# Editing a minibinder against a carbon storage regulator

A tyrosine on the C-terminal helix was the only aromatic residue in the site studied on this target, a carbon storage regulator from Streptomycetaceae. The rest of the site spanned strands, loops and helical segments rich in valine, leucine and isoleucine. Nothing was measured in the laboratory: all structures and effects on binding were computed.

Target sequence: MTRLVGECEKGTCATLYRVEETGDLLVQGYDVADAGVVVGIEIPAGESVVRIPAEIIERYAREHLAR

Starting binder, 94 residues: SRLIARRARRRFERLTKREGLPGSFEAYERDGRLVVIMTVPNIRMVLLVSEKTGEAEVYLIGPKGAESLPATYLDIAMLVVEATIQDQRRAAAQ

Structure prediction before any mutation:
Amino acid sequence: MTRLVGECEKGTCATLYRVEETGDLLVQGYDVADAGVVVGIEIPAGESVVRIPAEIIERYAREHLAR
Amino acid sequence: SRLIARRARRRFERLTKREGLPGSFEAYERDGRLVVIMTVPNIRMVLLVSEKTGEAEVYLIGPKGAESLPATYLDIAMLVVEATIQDQRRAAAQ
Repeated sequence: MTRLVGECEKGTCATLYRVEETGDLLVQGYDVADAGVVVGIEIPAGESVVRIPAEIIERYAREHLAR
Repeated sequence: SRLIARRARRRFERLTKREGLPGSFEAYERDGRLVVIMTVPNIRMVLLVSEKTGEAEVYLIGPKGAESLPATYLDIAMLVVEATIQDQRRAAAQ
């Protein structure tokens, strides 16, 4: 598993990884308290919400994706 | 930000068609922010971007316990997120 981009907040780092065997992305983000209220949409049972810093998405797109 | 939302939808639709993926796109304005919701199989990505400042929040919604996701699905959504944030920042700077 290869680290692609990341940042740290209060000792915890949001990070995107490449799973080399499958090409999948592993997304490590921040847990969200009261996700339905914050996001403003219903979150079904069995699903979870992860906050991804916009900076790491922008870096990932610039550094790893074709336009 | 109707123009920005329309460009985001066009990008999403172009990319999902190119990759042969099903998906849906919803966008609206709420409390001074453009809200974009992109749905691809098994996940939703939500972008909230301030029309005044271009500050953005991004959320990934998906099944509990899923650790990795097909990159093609996420790449499409992340490309649209990046481009839409840039569009909104440019509009806010004018």

In the starting model, the binder's fourth strand paired with the target strand from S48 to I52, and the binder's second helix lay against target L25, I57, Y60 and L65. Each step edited the incumbent, meaning the best design so far, and was compared with it.

## Y to T at position 59 and E to L at position 67

Where these edits were made, predicted affinity fell steeply. Binder Y59, on the fourth strand, had packed against target V32, V38, V39, V49 and R51, whereas loop residue E67 had only grazed target L25, L26 and V27. The variant could not be placed reliably on the target. Threonine is too short to cover what a tyrosine ring covers, making it the likelier cause, although the edits were not separated.

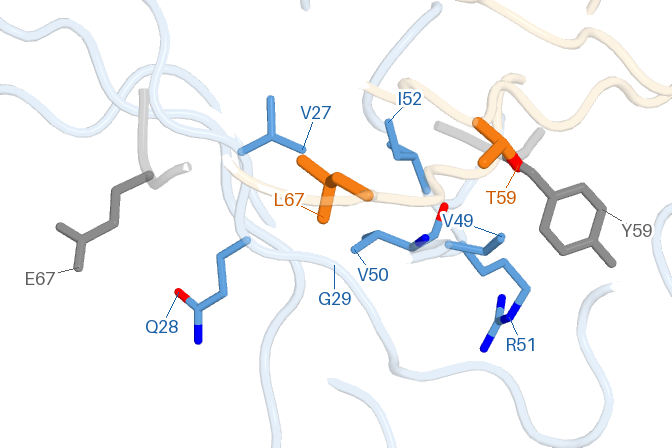
Y to T at position 59 and E to L at position 67, overlaid on the incumbent's pose near target V27, V49 and R51, with old side chains gray, new ones orange and target residues blue. Here and below, any dashes link polar atoms that lie close in one sampled model; the discussion ignores those that don't recur across predictions.

## Y to V at position 28 and M to L at position 78

With this pair, modelled binding weakened severely. Binder Y28, on the first strand, had barely reached target I41, while M78, on the second helix, had packed against target L16, I57 and Y60. No dependable pose emerged. Branched leucine may fit poorly where flexible methionine lay, but this step alone could not assign the loss.

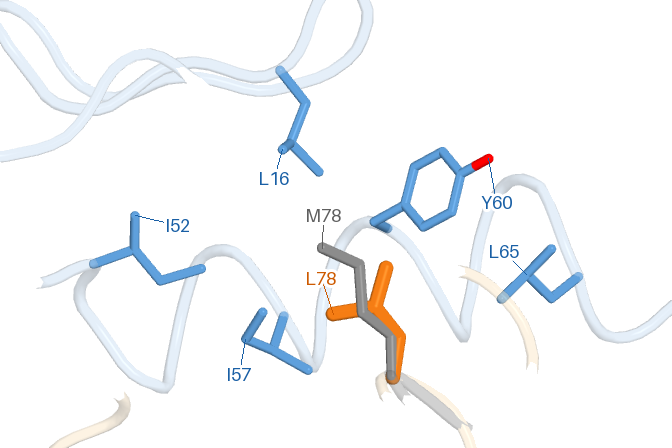
M to L at position 78, with target L16, I57 and Y60.

## L to E at position 74

As long as this edit was included, the binder was expected to fall far short of the incumbent. L74, on the second helix, had packed against target L25, and the variant had no trustworthy pose. A carboxylate is costly to shield from water, so it probably could not replace leucine against this nonpolar surface.

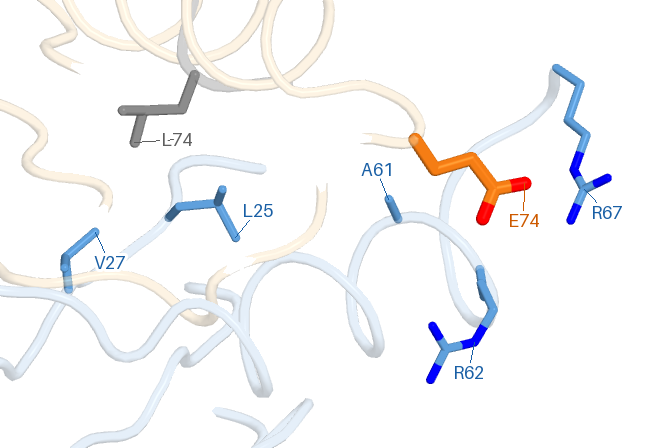
L to E at position 74, overlaid on the incumbent's pose near target L25 and V27.

## V to F at position 58 and D to Y at position 75

By the model's reckoning, this variant was a much weaker binder than the incumbent. On the fourth strand, F58 kept the backbone hydrogen bond to target I52 and packing on I57, but packed on I52 instead of A54. On the second helix, Y75 retained target L65 but lost aspartate's hydrogen bond and packing with target Y60. Binder K64 also lost its backbone bond to target G46. Either bulky ring could have disturbed the fit.

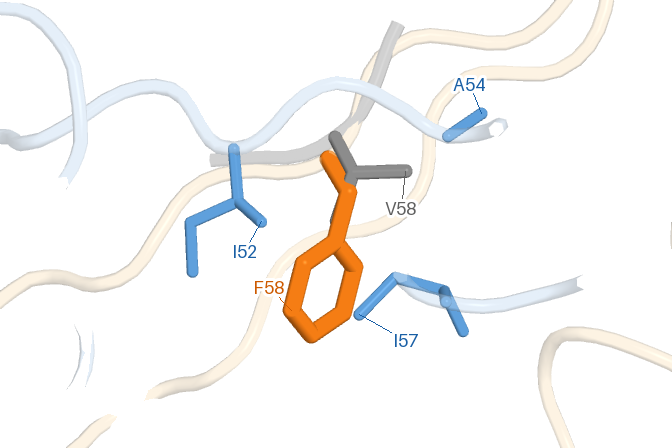
V to F at position 58, with target I52, A54 and I57.

## V to L at position 58

Where leucine alone replaced this valine, computed affinity dropped sharply. Like phenylalanine, it kept the backbone bond and traded packing on target A54 for I52, and binder K64 stopped packing on target E47. The position appeared to need valine's compact, β-branched shape, which also suits a strand.

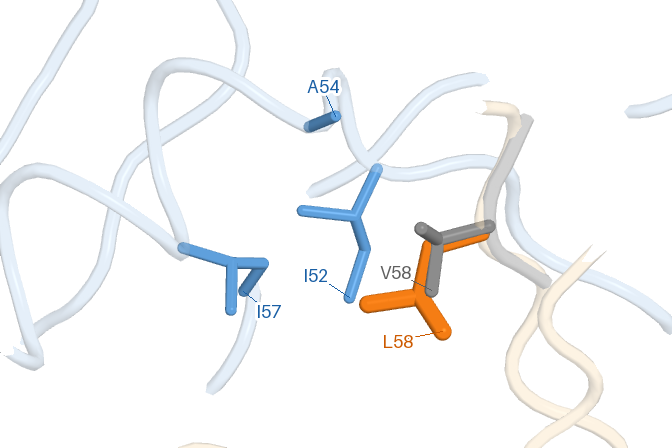
V to L at position 58, with target I52, A54 and I57.

## G to Y at position 62

With this edit, predicted binding improved, and the variant became the incumbent. Glycine, on the fourth strand, had offered only a backbone hydrogen bond to target S48. Tyrosine kept it and packed on target S48 and V50. Binder L60 also gained packing on V50, and binder K64 a hydrogen bond to the backbone of target A45. The ring plausibly covered vacant surface while steadying the strand.

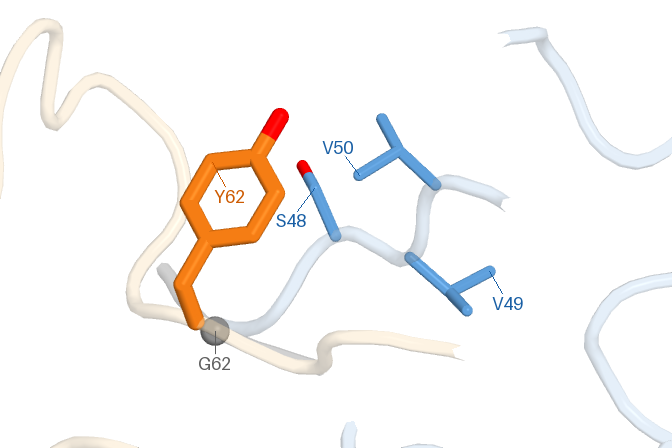
G to Y at position 62, with target S48, V49 and V50.

## Y to V at position 28

Carrying this edit alone, the binder was predicted to track the incumbent closely, and the edit was not kept. Valine made no lasting target contact, but tyrosine had only brushed target I41. This pointed to leucine at position 78 as the cause of the earlier paired loss, although the background now included Y62.

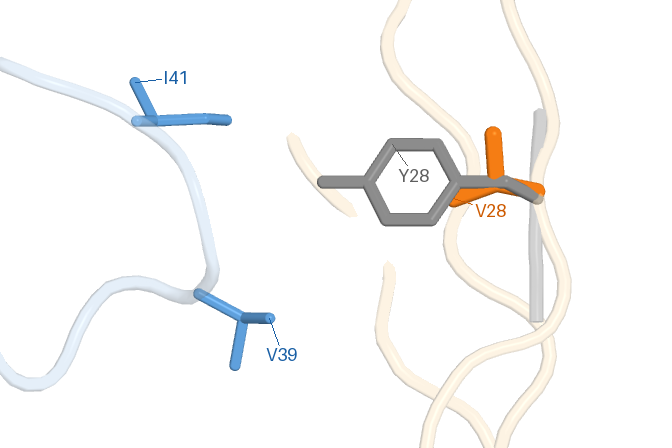
Y to V at position 28, with target V39 and I41.

## Y to Q at position 62 and S to Y at position 68

In the model, this variant bound about as well as the incumbent, which stayed. Q62 kept the backbone bond but gave up packing on target S48 and V50. In the binder's loop, Y68 lost serine's hydrogen bond to target D24, still packed on D24 and L26, and reached V19. Binder R30 also gained contact with target G40. Gains may have offset losses, or neither edit may have mattered much.

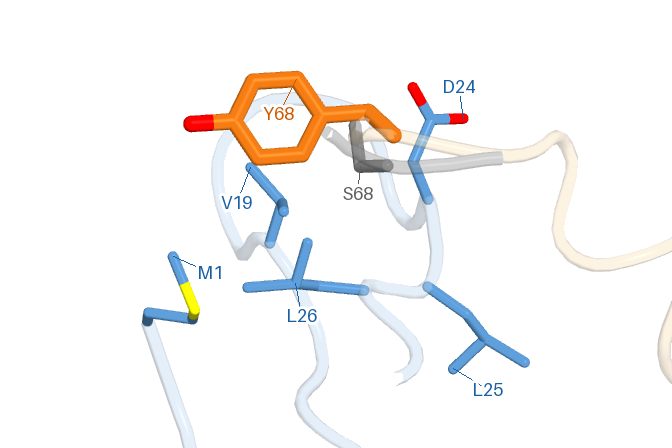
S to Y at position 68, with target V19, D24 and L26.

## Y to F at position 62 and A to D at position 71

Where both edits were made, predicted affinity was preserved, and neither was carried forward. F62 reproduced tyrosine's contacts with target S48 and V50, suggesting that the hydroxyl was dispensable. On the second helix, D71 exchanged alanine's packing on target D24 for packing on L25 and a salt bridge with R18. That charge pair brought no evident net benefit, perhaps because water competes well for exposed charges.

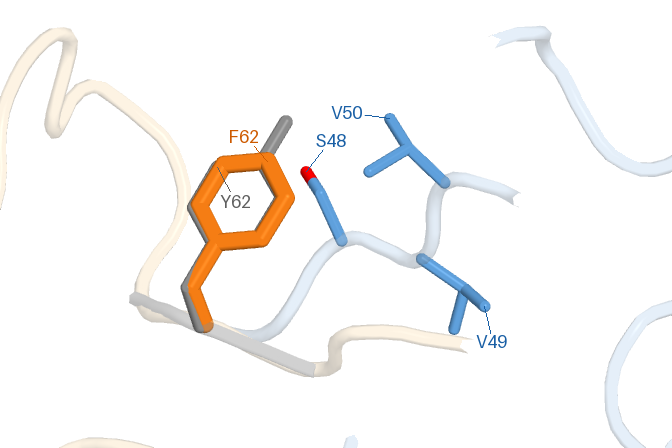
Y to F at position 62, with target S48, V49 and V50.

## V to L at position 81

With leucine here on the second helix, computed binding weakened. Both side chains packed on target I57, but binder M78 lost its contact with target L16. The larger residue may have nudged the neighbouring methionine out of place.

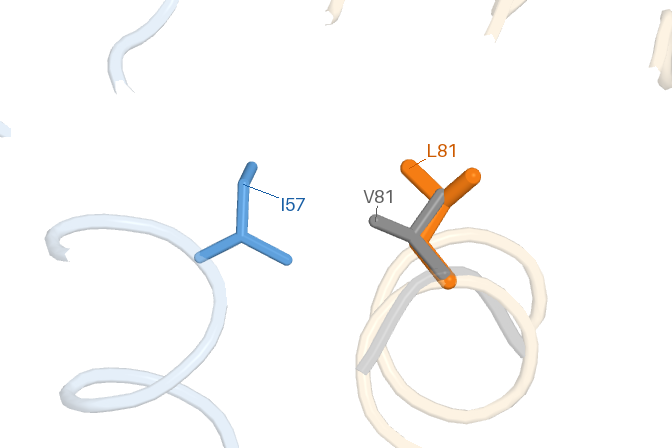
V to L at position 81, with target I57.

## L to Y at position 69

With tyrosine in this loop position, the binder was expected to underperform the incumbent by a wide margin. L69 had formed a backbone hydrogen bond with target L25, and the variant's placement was unreliable. Tyrosine could in principle make the same bond, so its larger, more polar side chain may have prevented the loop from settling.

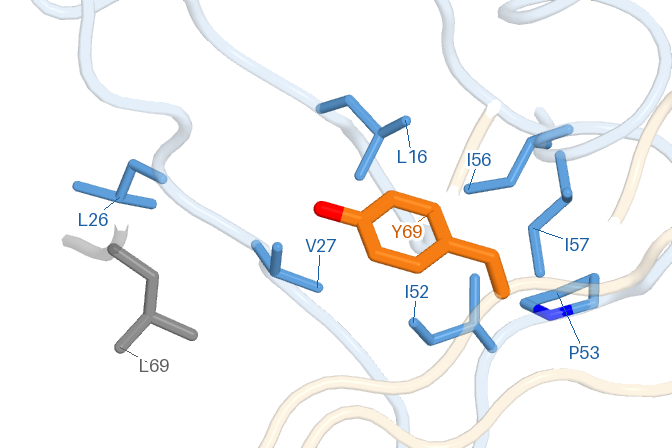
L to Y at position 69, overlaid on the incumbent's pose near target L16, V27, I52 and I57.

## L to M at position 79

The model rated the methionine variant a weaker binder than the incumbent. This residue of the second helix packed on target L65 both before and after, so the contacts did not explain the decline.

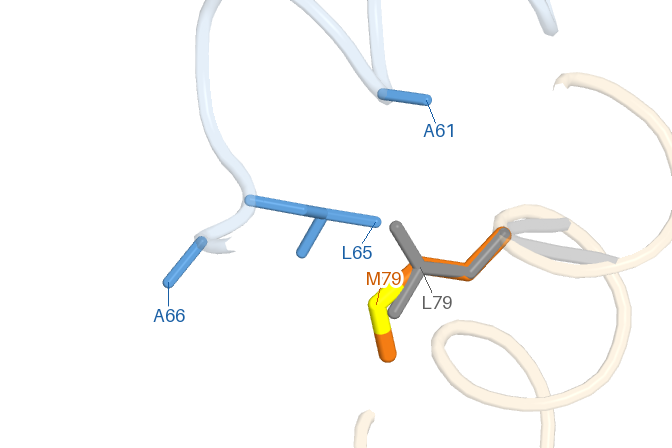
L to M at position 79, with target A61, L65 and A66.

## A to K at position 56 and L to F at position 60

Where these fourth-strand edits were made, predicted affinity declined. K56 packed on target A54, which alanine had scarcely touched. F60 kept the backbone bond to target V50 and packing on V27 and I52, but traded side-chain contact with V50 for I57. Binder S68 lost its hydrogen bond to target D24. New contacts formed elsewhere, including binder I85 with target E58, yet did not compensate. The ring may have crowded the interface, though its effect was not isolated.

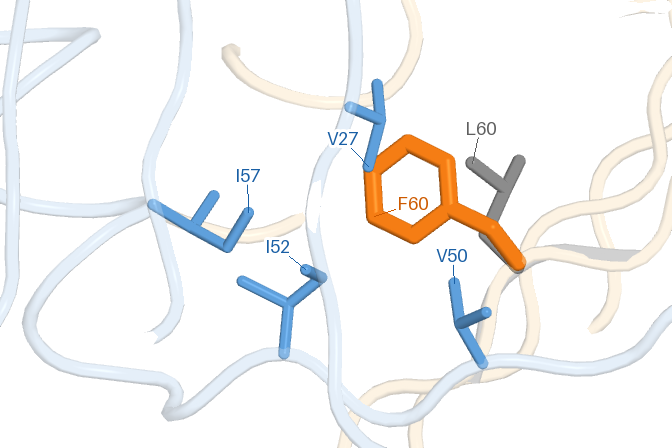
L to F at position 60, with target V27, V50, I52 and I57.

## I to F at position 37 and L to F at position 48

With these edits, modelled binding improved, and both passed into the new incumbent. On the second strand, I37 had only skimmed target I41, whereas F37 packed on V39 and I41. On the third strand, F48 packed on target V39 as leucine had. Binder I61 lost contact with target I43. Broader nonpolar cover of V39 and I41 was a plausible explanation, but neither edit could be credited alone.

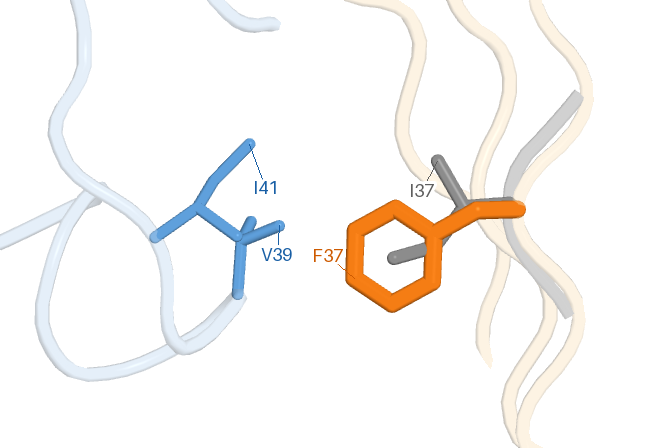
I to F at position 37, with target V39 and I41.

## K to R at position 64 and L to A at position 74

As long as this pair was included, the binder was predicted to trail the incumbent. In the loop, R64 kept lysine's bonds to target A45 and G46, and replaced packing on E47 with a hydrogen bond to its backbone. A74 hardly reached target L25, and binder A71 lost contact with target D24. Reduced cover of L25 would fit the earlier glutamate result, although arginine may also have contributed.

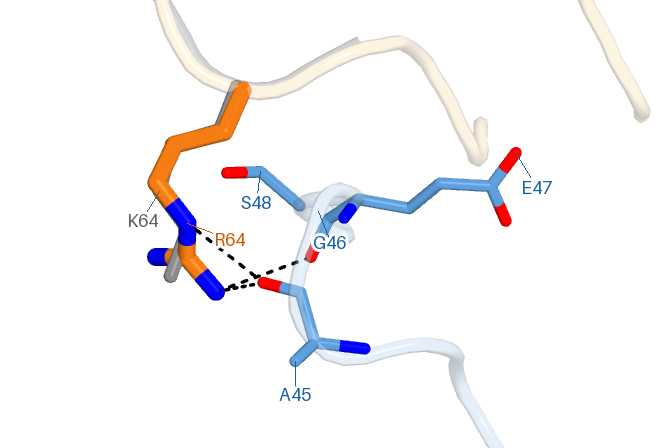
K to R at position 64, with target A45, G46 and E47.

## V to L at position 58 and M to Q at position 78

By the model's reckoning, this variant bound far more weakly than the incumbent. L58 again shifted from target A54 to I52. The polar Q78 kept target I57 and Y60 but lost L16, and binder V46 lost target V39. Leucine at position 58 had already caused a large loss alone, so glutamine's share remained uncertain.

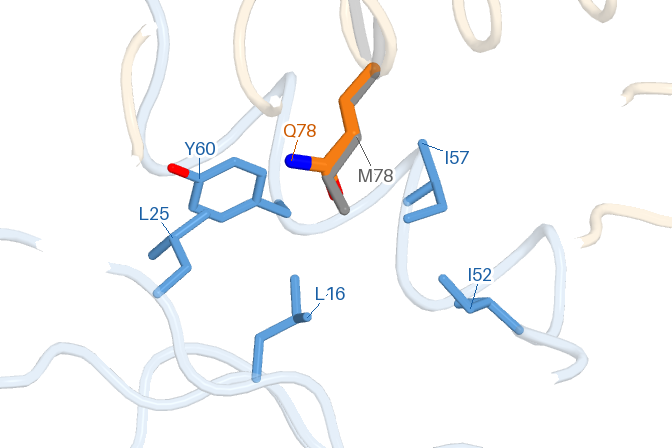
M to Q at position 78, with target L16, I57 and Y60.

## L to W at position 60

Where tryptophan was introduced, computed affinity fell. It retained leucine's packing on target V27, V50 and I52 and the backbone bond to V50. However, binder S68 and A71 lost their hydrogen bond and packing, respectively, with target D24. The S68 bond had also vanished in the phenylalanine variant, suggesting that a large ring here displaced the nearby loop.

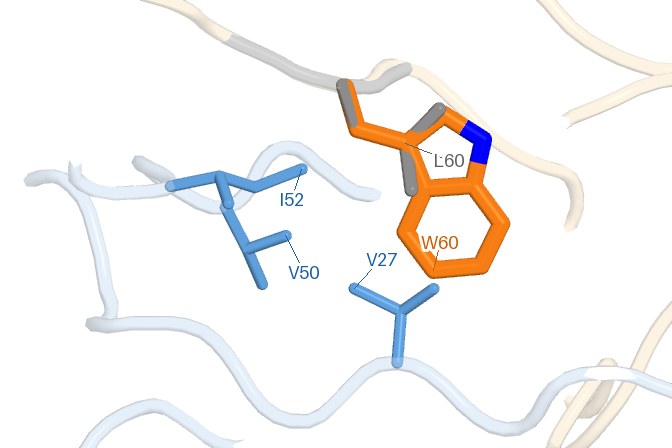
L to W at position 60, with target V27, V50 and I52.

## The resulting design and the target's preferences

The best design carried G to Y at position 62, I to F at position 37 and L to F at position 48. It was predicted to bind far better than the start, with a confidently modelled interface.

Its sequence: SRLIARRARRRFERLTKREGLPGSFEAYERDGRLVVFMTVPNIRMVLFVSEKTGEAEVYLIYPKGAESLPATYLDIAMLVVEATIQDQRRAAAQ

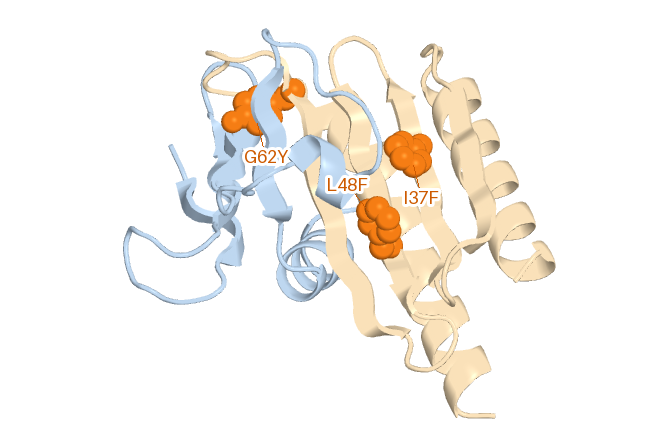
The final complex, with the target pale blue, the binder pale orange and side chains that differ from the start as orange spheres.

The predictions favored a binder strand paired with target S48, V50 and I52, carrying compact valine at position 58, leucine at 60 and probably a large ring at 59. Aromatic residues suited position 62, over target S48 and V50, and positions 37 and 48 together, beside target V39 and I41.

On the binder's helix, they favored leucine at 74 against target L25, valine at 81 against I57, leucine at 79 against L65 and, less certainly, methionine at 78 against L16, I57 and Y60. The hydrogen bond from binder D75 to target Y60 persisted but was never tested alone. In the binder's loop, L69 and K64 supplied backbone bonds to target L25 and G46.

The predictions argued against enlarging binder positions 58, 60, 69 and 81, and against a negative charge at 74. Added bulk was favored where nonpolar target surface remained uncovered, and disfavored where the existing side chain already fitted closely.